Researcher: The target is recombination protein NinG from Pseudomonas, possibly just one domain of it: KNQEKARKSLAQVQRQEIKVRKERLKTRADHLREAQAVFNEWVRLRDADLPCVSCGRHHDGQYHAGHYRTVGANPEIRFEPLNVWKQCAPCNTHLSGNLVNYRLSLLERIGAEKLEWLEGPHPACKHTIEEIKAIKADYREKIKELKRAAA

The starting minibinder is: QKRKRRHVMEYIRWLIRRIALIIRLLENGNLSPGRKRAYIIQLREFAEELEEAIKELERVIEEEAQ

Here is the predicted structure of the unmutated complex.
Amino acid sequence: KNQEKARKSLAQVQRQEIKVRKERLKTRADHLREAQAVFNEWVRLRDADLPCVSCGRHHDGQYHAGHYRTVGANPEIRFEPLNVWKQCAPCNTHLSGNLVNYRLSLLERIGAEKLEWLEGPHPACKHTIEEIKAIKADYREKIKELKRAAA
Amino acid sequence: QKRKRRHVMEYIRWLIRRIALIIRLLENGNLSPGRKRAYIIQLREFAEELEEAIKELERVIEEEAQ
């Protein structure tokens, strides 16, 4: 009994040490990827009852968090909730026609004023690792809130 | 069955709203020629989708009558 409790306690300490070591080794890109994954999960939960933003259909398959303005060209708004909506896999991989439909959805969902802001220029912003961690933590909490409301 | 019919009906309503929106945007006259062409293409695509969605609705209704 005492040996088994000591083994579980040692295992917990070892897991924590591995976690700290992995966190220390993460690059900024690693932190962005993790924060983006959490943010994208929140988007899919926020939009759970909505159809695909581009095609307007409900699908049985996997949904993505599709960016209206691309991350590559618009890193400043990669975590902007108005820029990212639930999108089916086929529409997420299309390069043209579905952006027209995406924009029409945004006109309906957020209105012309917010859409024009979204399409306009944004101040240059390079998130620090600290800011990225804060974004991840913030959206992880928002996910918990949505799951409690859905339960 | 009921879920399938509800989704088909939602899609038809969505298509109708989208067509109406495009018509309003074209009526306002503030569009570039490129944007106008894109909207016309999209209208044709929505018309095809609407016809197919109506056929799907017909099938769902026929299946429910069985």
């Amino acid at each position: 009994k005492n040996q088994e409790k000591a083994r579980k306690s040692l295992a917990q300490v070892q897991r924590q040490e591995i976690k700290v070591r992995k966190e220390r080794l993460k690059t900024r890109a690693d932190h962005l990827r993790e924060a983006q994954a959490v943010f994208n999960e929140w988007v899919r939960l926020r939009d759970a009852d909505l159809p695909c933003v581009s095609c307007g259909r409900h699908h049985d398959g996997q949904y993505h968090a599709g960016h209206y303005r691309t991350v590559g060209a618009n890193p400043e708004i990669r975590f902007e909730p108005l820029n990212v909506w639930k999108q089916c896999a086929p529409c997420n991989t299309h390069l043209s026609g579905n952006l027209v439909n995406y924009r029409l959805s945004l006109l309906e969902r957020i209105g012309a004023e917010k859409l024009e802001w979204l399409e306009g220029p944004h101040p240059a912003c390079k998130h620090t690792i600290e800011e990225i961690k804060a974004i991840k933590a913030d959206y992880r909490e928002k996910i918990k809130e949505l799951k409690r409301a859905a339960a | 069955q009921k879920r399938k019919r509800r989704h088909v009906m939602e899609y038809i309503r969505w298509l109708i709203r989208r067509i109406a929106l495009i018509i309003r945007l074209l009526e306002n006259g503030n569009l570039s020629p490129g944007r106008k062409r894109a909207y016309i293409i999209q209208l044709r695509e929505f018309a095809e989708e609407l016809e197919e969605a109506i056929k799907e609705l017909e099938r769902v209704i026929e299946e429910e009558a069985q």

Modeller: All structures and binding effects here are computed, not measured.

Researcher: The first mutant is Glu10→Tyr/Tyr11→Trp, in binder helix 1. Glu10 hydrogen-bonds to the target's His58, and Tyr11 rests on its Gly56 and Arg57.

Modeller: Predicted affinity falls, and no reliable pose emerges. Two larger rings may crowd this target loop, though either could be responsible.

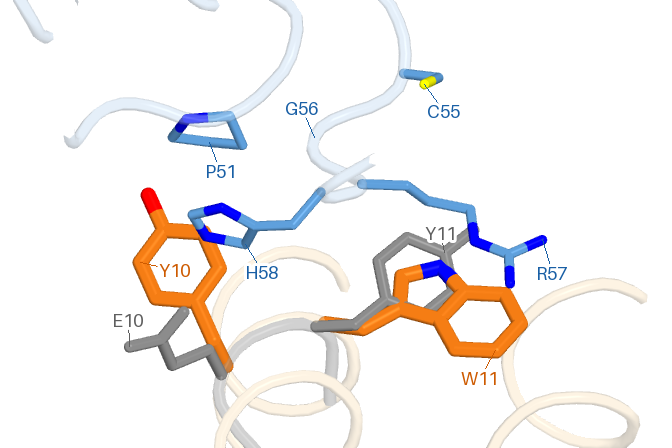
Glu10→Tyr/Tyr11→Trp near target Gly56, Arg57 and His58, with old side chains gray, new ones orange and target residues blue. Only one of the repeated predictions is pictured each time, with dashes for its possible hydrogen bonds; the discussion ignores those that don't recur across predictions.

Researcher: What about Tyr11→Phe/Ala38→Gly? Tyr11 lies on that loop, while Ala38, in helix 2, grazes the target's Val100.

Modeller: The score hardly moves, so the starting design stays. Phe11 keeps the same contacts, suggesting the hydroxyl is dispensable. Gly38 has no steady partner, and binder Tyr39 loses target Leu104.

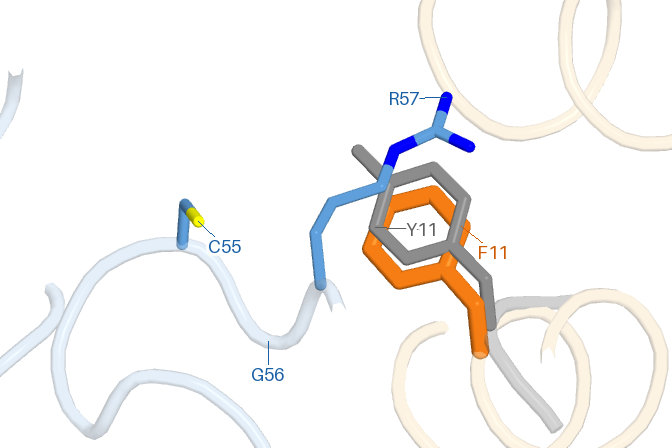
Tyr11→Phe beside target Cys55, Gly56 and Arg57.

Researcher: And Arg18→Thr/Glu56→Asp? Arg18, in helix 1, hydrogen-bonds to the target's Asn101 backbone and Ser105, packs against Leu104 and Ser105, and salt-bridges to Glu108. Glu56, in helix 2, pairs with target Arg57.

Modeller: This is expected to hurt, and the binder's placement becomes uncertain. Threonine lacks arginine's reach and charge, and the shorter aspartate may struggle to keep its salt bridge.

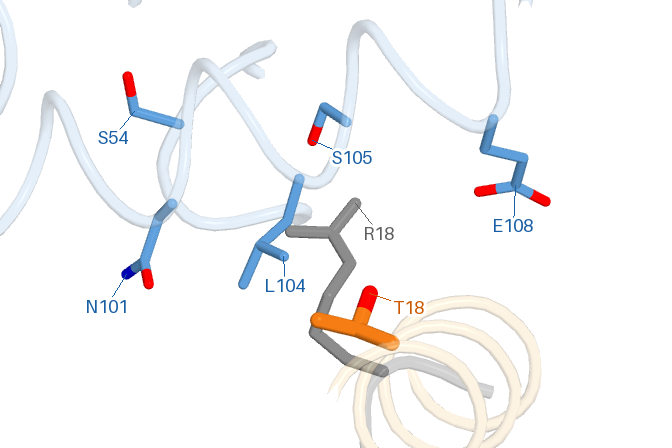
Arg18→Thr near target Asn101, Leu104, Ser105 and Glu108.

Researcher: Pro33→Lys/Ile61→Glu changes helix 2 residues with no steady target contact. What happens?

Modeller: Predicted affinity is about level, and neither mutation is kept. Both positions stay off the interface, although binder Arg35 now leans on target Arg103.

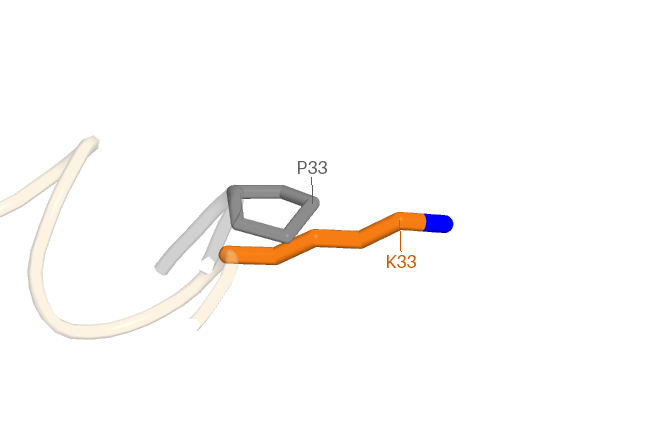
Pro33→Lys, with no target residue close enough to draw.

Researcher: Next is Arg17→Leu/Glu56→Arg. Arg17, in helix 1, brushes the target's Glu108, and Glu56 pairs with its Arg57.

Modeller: The modelled interface deteriorates, leaving no dependable pose. A positive charge facing target Arg57 probably turns attraction into repulsion, and losing the charge near Glu108 may contribute.

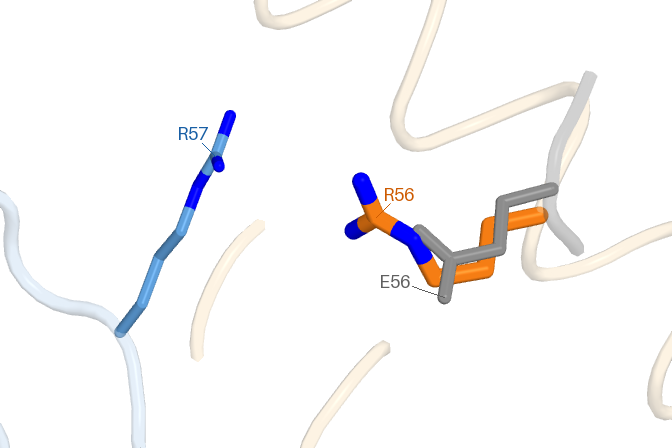
Glu56→Arg beside target Arg57.

Researcher: How does His7→Ser/Arg18→Trp fare? His7, in helix 1, packs against the target's His58, and Arg18 bridges its Asn101, Ser105 and Glu108.

Modeller: It is inferior by the score, with no convincing placement. Tryptophan cannot form arginine's salt bridge, and serine offers little surface for packing.

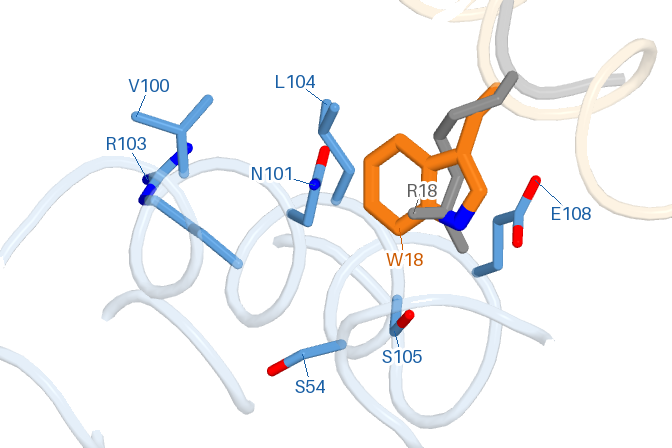
Arg18→Trp, overlaid on the earlier pose, near target Asn101, Leu104, Ser105 and Glu108.

Researcher: Take Glu10→Thr/Tyr11→Gln/Glu56→Gln. The old residues meet the target's His58, its Gly56 and Arg57, and its Arg57, respectively.

Modeller: Predicted affinity drops, and the pose is unresolved. Removing a ring and two negative charges together plausibly loosens the hold on this loop.

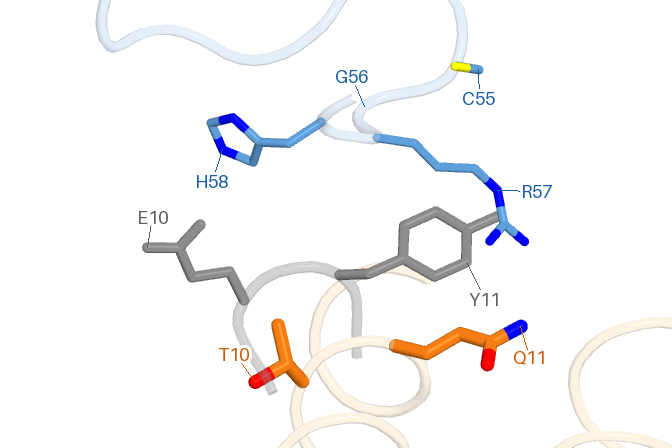
Glu10→Thr/Tyr11→Gln near target Gly56, Arg57 and His58.

Researcher: What of Trp14→Phe/Gln42→Val/Phe46→Ser? Trp14, in helix 1, covers the target's Cys55 and Gly56. In helix 2, Gln42 and Phe46 both touch its Asn101, Gln42 with a hydrogen bond.

Modeller: The modelled interface improves greatly, making this the running best. Phe14 keeps the loop contacts, Val42 packs against target Val100, and Ser46 has no steady partner. Binder Ala38 settles onto target Val100, and binder Arg35 onto target Arg103. The binder's Arg18 trades the Asn101 backbone for that residue's side chain and stops packing on Ser105. Smaller side chains may let the helices sit closer, but no single mutation can be credited.

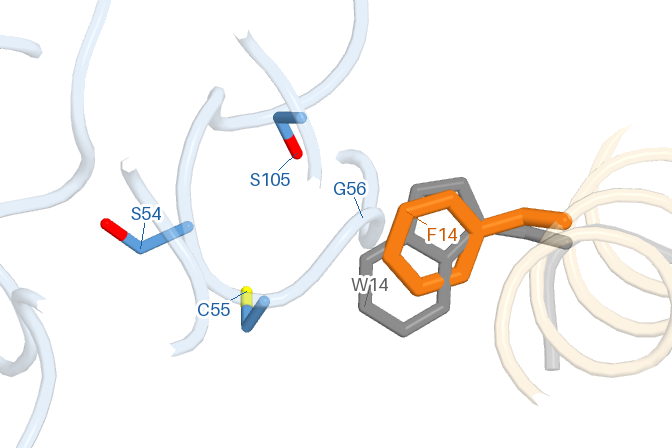
Trp14→Phe beside target Cys55 and Gly56.

Researcher: From there, Glu10→Ser/Ile54→Tyr? Glu10 touches and hydrogen-bonds to the target's His58, while Ile54, in helix 2, has no steady contact.

Modeller: Predicted affinity rises, and both mutations carry forward. Ser10 keeps the hydrogen bond, so a charge seems unnecessary there. Tyr54 stays off the target, and the contacts don't explain the gain.

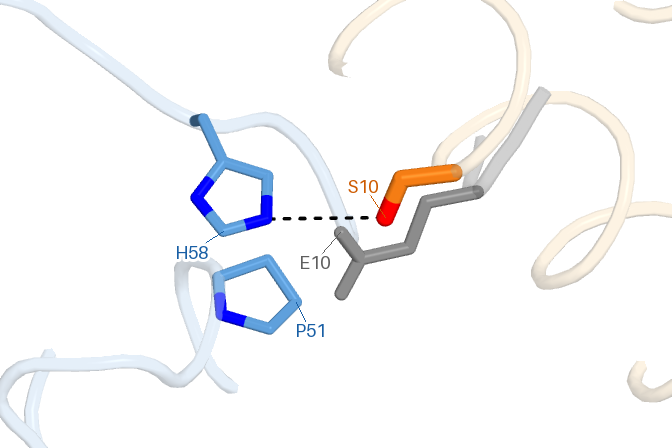
Glu10→Ser near target Pro51 and His58.

Researcher: Now His7→Ala/Arg17→Glu/Leu21→Gln, all in helix 1. His7 meets the target's His58, Arg17 skims its Glu108, and Leu21 packs against its Leu104 and Glu108.

Modeller: This is expected to hurt badly, and no trustworthy pose remains. Glu17 may repel target Glu108, while the other mutations remove ring and hydrophobic packing.

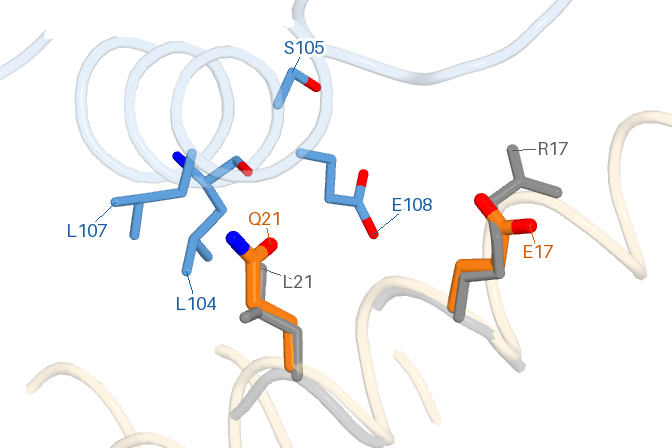
Arg17→Glu/Leu21→Gln, overlaid on the earlier pose, near target Leu104 and Glu108.

Researcher: And Arg18→His/Leu21→Tyr? Both old residues contact the target's Leu104 and Glu108, and Arg18 also hydrogen-bonds to its Asn101 and Ser105.

Modeller: The mutant is far inferior by the score and cannot be placed reliably. Histidine is shorter and mostly neutral, and tyrosine may fit leucine's space poorly.

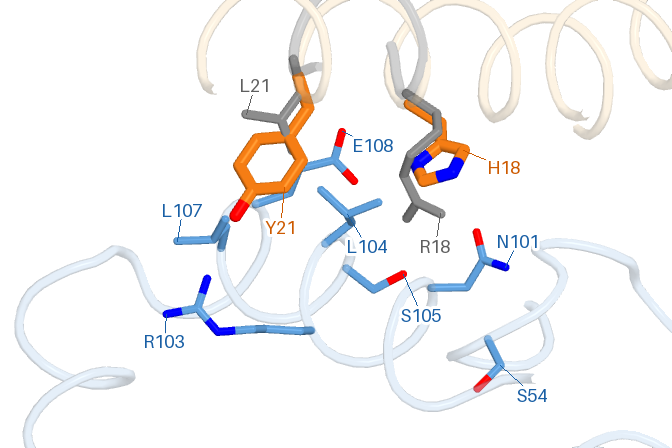
Arg18→His/Leu21→Tyr, overlaid on the earlier pose, near target Asn101, Leu104 and Glu108.

Researcher: Consider Phe14→Ile/Ala38→Glu/Glu56→Thr. Phe14 covers the target's Cys55 and Gly56, Ala38 sits on its Val100, and Glu56 pairs with its Arg57.

Modeller: Predicted affinity falls steeply. Ile14 touches target Pro51 and Gly56, Glu38 only grazes Val100, and Thr56 loses the salt bridge. Binder Arg18 leaves target Leu104 and Glu108 for the backbone of Val53 and Ser54. Binder Arg17 takes over from Leu21 against target Glu108. The mutations seem to disturb contacts well beyond their own.

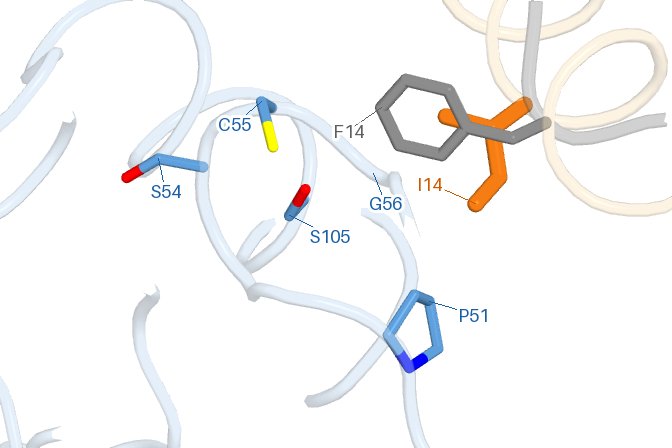
Phe14→Ile near target Pro51, Cys55 and Gly56.

Researcher: What about Arg3→Asn/Arg18→Ile? In the running best, Arg3 in helix 1 salt-bridges to the target's Asp60, and Arg18 to its Glu108.

Modeller: The modelled interface deteriorates sharply, with no settled pose. Both positive charges go, and isoleucine's side chain cannot replace Arg18's hydrogen bonds.

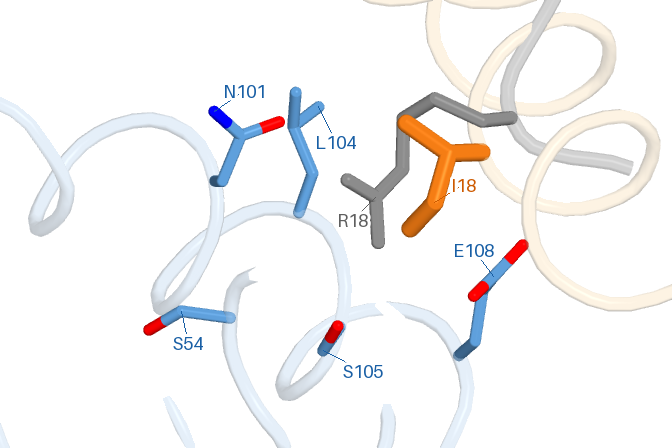
Arg18→Ile, overlaid on the earlier pose, near target Asn101, Ser105 and Glu108.

Researcher: Then Gln1→Ser/Glu51→Pro, at the binder's N-terminus and in helix 2? Neither old residue steadily touches the target.

Modeller: It is superior by the score and becomes the running best. The new residues make no steady contact either, so the reason is unclear. Proline usually disrupts helices, making this a poor basis for a general rule.

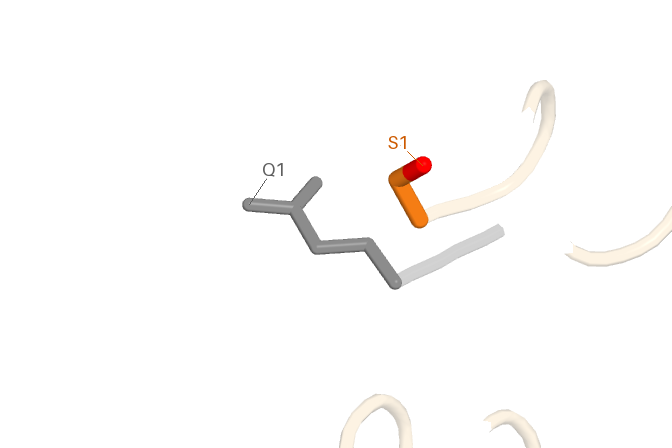
Gln1→Ser, with no target residue close enough to draw.

Researcher: How about Ser10→His/Leu25→Phe? Ser10 hydrogen-bonds to the target's His58, and Leu25, in helix 1, lightly touches its Leu104 and Leu107.

Modeller: Predicted affinity drops a long way. His10 packs against target His58 without the hydrogen bond, and Phe25 rests on Leu107. Binder Arg35 loses its packing on target Arg103, and binder Val42 on target Leu104. The added bulk may prop the binder away.

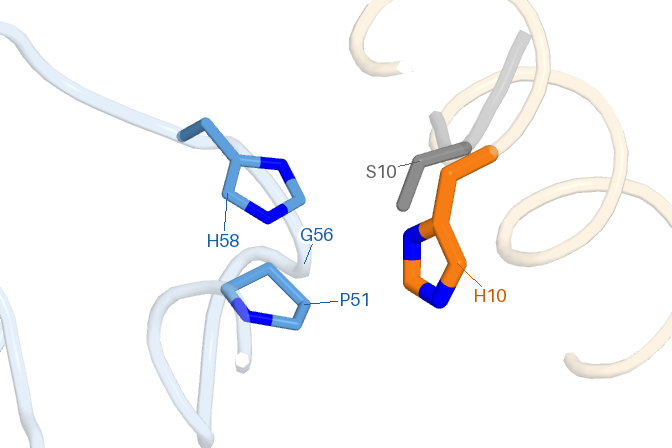
Ser10→His near target Pro51, Gly56 and His58.

Researcher: And Arg18→Gln/Arg35→Gly? Arg18 links the target's Asn101, Ser105 and Glu108. Arg35, in helix 2, lies against target Arg103 despite their like charges.

Modeller: Expect it to hurt greatly, and the pose is uncertain. Glutamine can hydrogen-bond but has no charge for target Glu108, and glycine may weaken the helix.

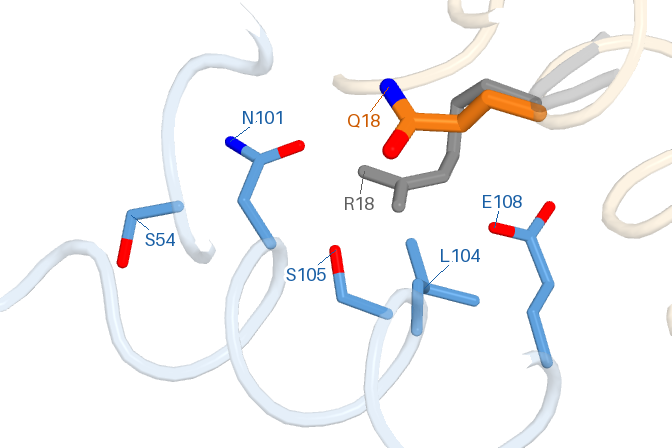
Arg18→Gln, overlaid on the earlier pose, near target Asn101, Ser105 and Glu108.

Researcher: Next comes Phe14→Thr/Arg18→Met/Leu21→Phe. Phe14 lies on the target's Cys55 and Gly56, and the other two meet its Leu104 and Glu108.

Modeller: By the score it is much inferior, with no credible pose. Methionine offers length without arginine's polar tip, but the neighbouring changes could also be responsible.

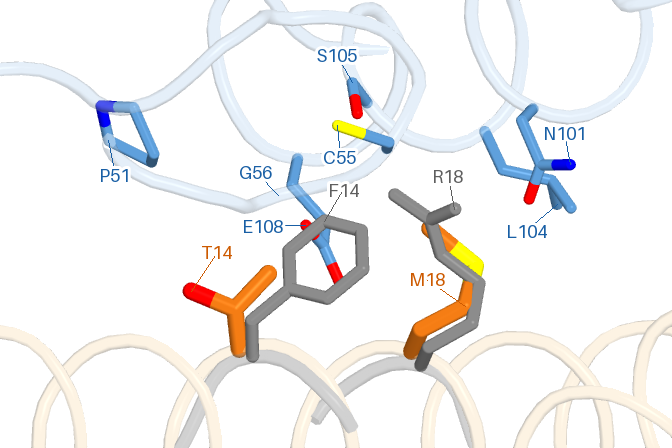
Phe14→Thr/Arg18→Met, overlaid on the earlier pose, near target Cys55, Gly56, Leu104 and Glu108.

Researcher: What does Arg3→Lys/Arg35→Thr/Glu49→Leu do? Arg3 pairs with the target's Asp60, Arg35 leans on its Arg103, and Glu49, in helix 2, brushes its Arg57.

Modeller: Predicted affinity is essentially unchanged, so the running best stands. None of the new residues makes steady contact. Binder Tyr39 loses its hydrogen bond to target Arg103, and binder Val42 its contact with target Leu104. These contacts may be dispensable, or relief of charge repulsion may offset their loss.

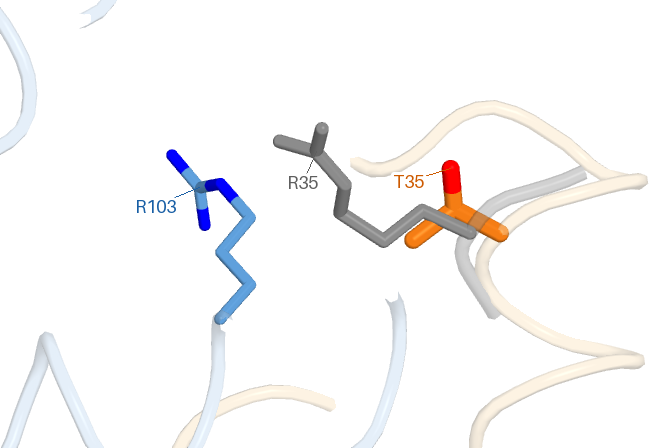
Arg35→Thr beside target Arg103.

Researcher: And Phe14→Asp/Arg35→Gln? Phe14 covers the target's Cys55 and Gly56, and Arg35 touches its Arg103.

Modeller: The modelled interface deteriorates severely, and no firm pose emerges. Since position 35 tolerates threonine, the likelier cause is a small charged group replacing the ring at 14.

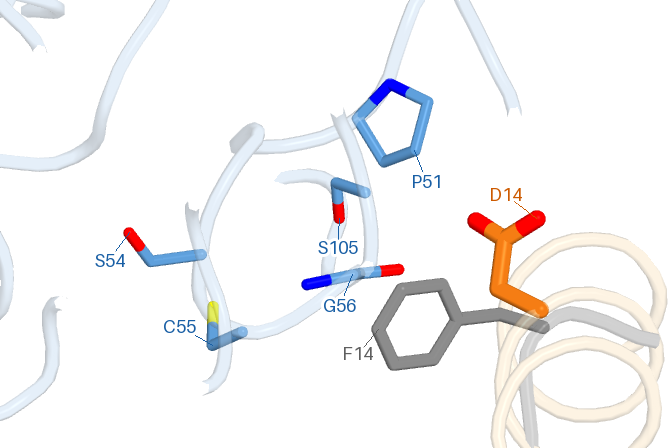
Phe14→Asp, overlaid on the earlier pose, near target Cys55 and Gly56.

Researcher: Which design is best overall?

Modeller: The one carrying Gln1→Ser/Glu10→Ser/Trp14→Phe/Gln42→Val/Phe46→Ser/Glu51→Pro/Ile54→Tyr. Its modelled interface is confident, and its predicted affinity is far above the start's.

Its sequence is: SKRKRRHVMSYIRFLIRRIALIIRLLENGNLSPGRKRAYIIVLRESAEELPEAYKELERVIEEEAQ

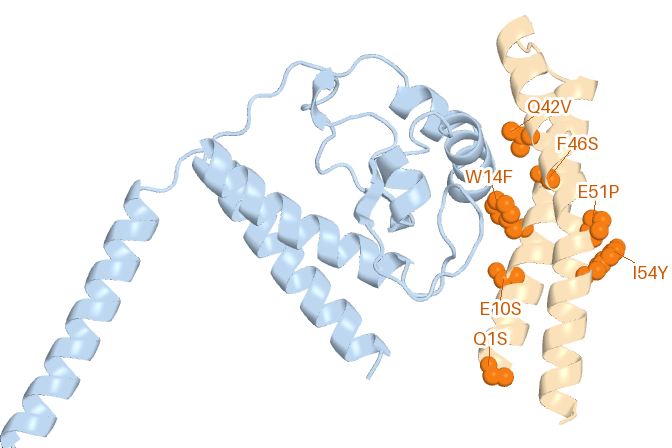
The final complex, with the target pale blue, the binder pale orange and side chains that differ from the start as orange spheres.

Researcher: So what does this target want from a binder?

Modeller: Along the target loop, the predictions favor aromatic rings at binder positions 11 and 14, covering Cys55, Gly56 and Arg57. They also favor binder His7 and a hydrogen-bonding Ser10 against target His58, and binder Glu56 opposite target Arg57.

On the target helix, they favor binder Arg18, whose long, charged side chain reaches Asn101, Ser105 and Glu108. Around target Val100 and Leu104, they favor hydrophobic packing from binder Leu21, Ile22, Ala38, Tyr39 and Val42. Binder positions 3 and 35 appear more forgiving.

The predictions argue against replacing the binder's Arg18, Leu21 or Glu56, losing the ring at 14, adding a ring at 10, or placing like charges opposite target Arg57 and Glu108. Every mutant combines several mutations, so each of these preferences is an inference.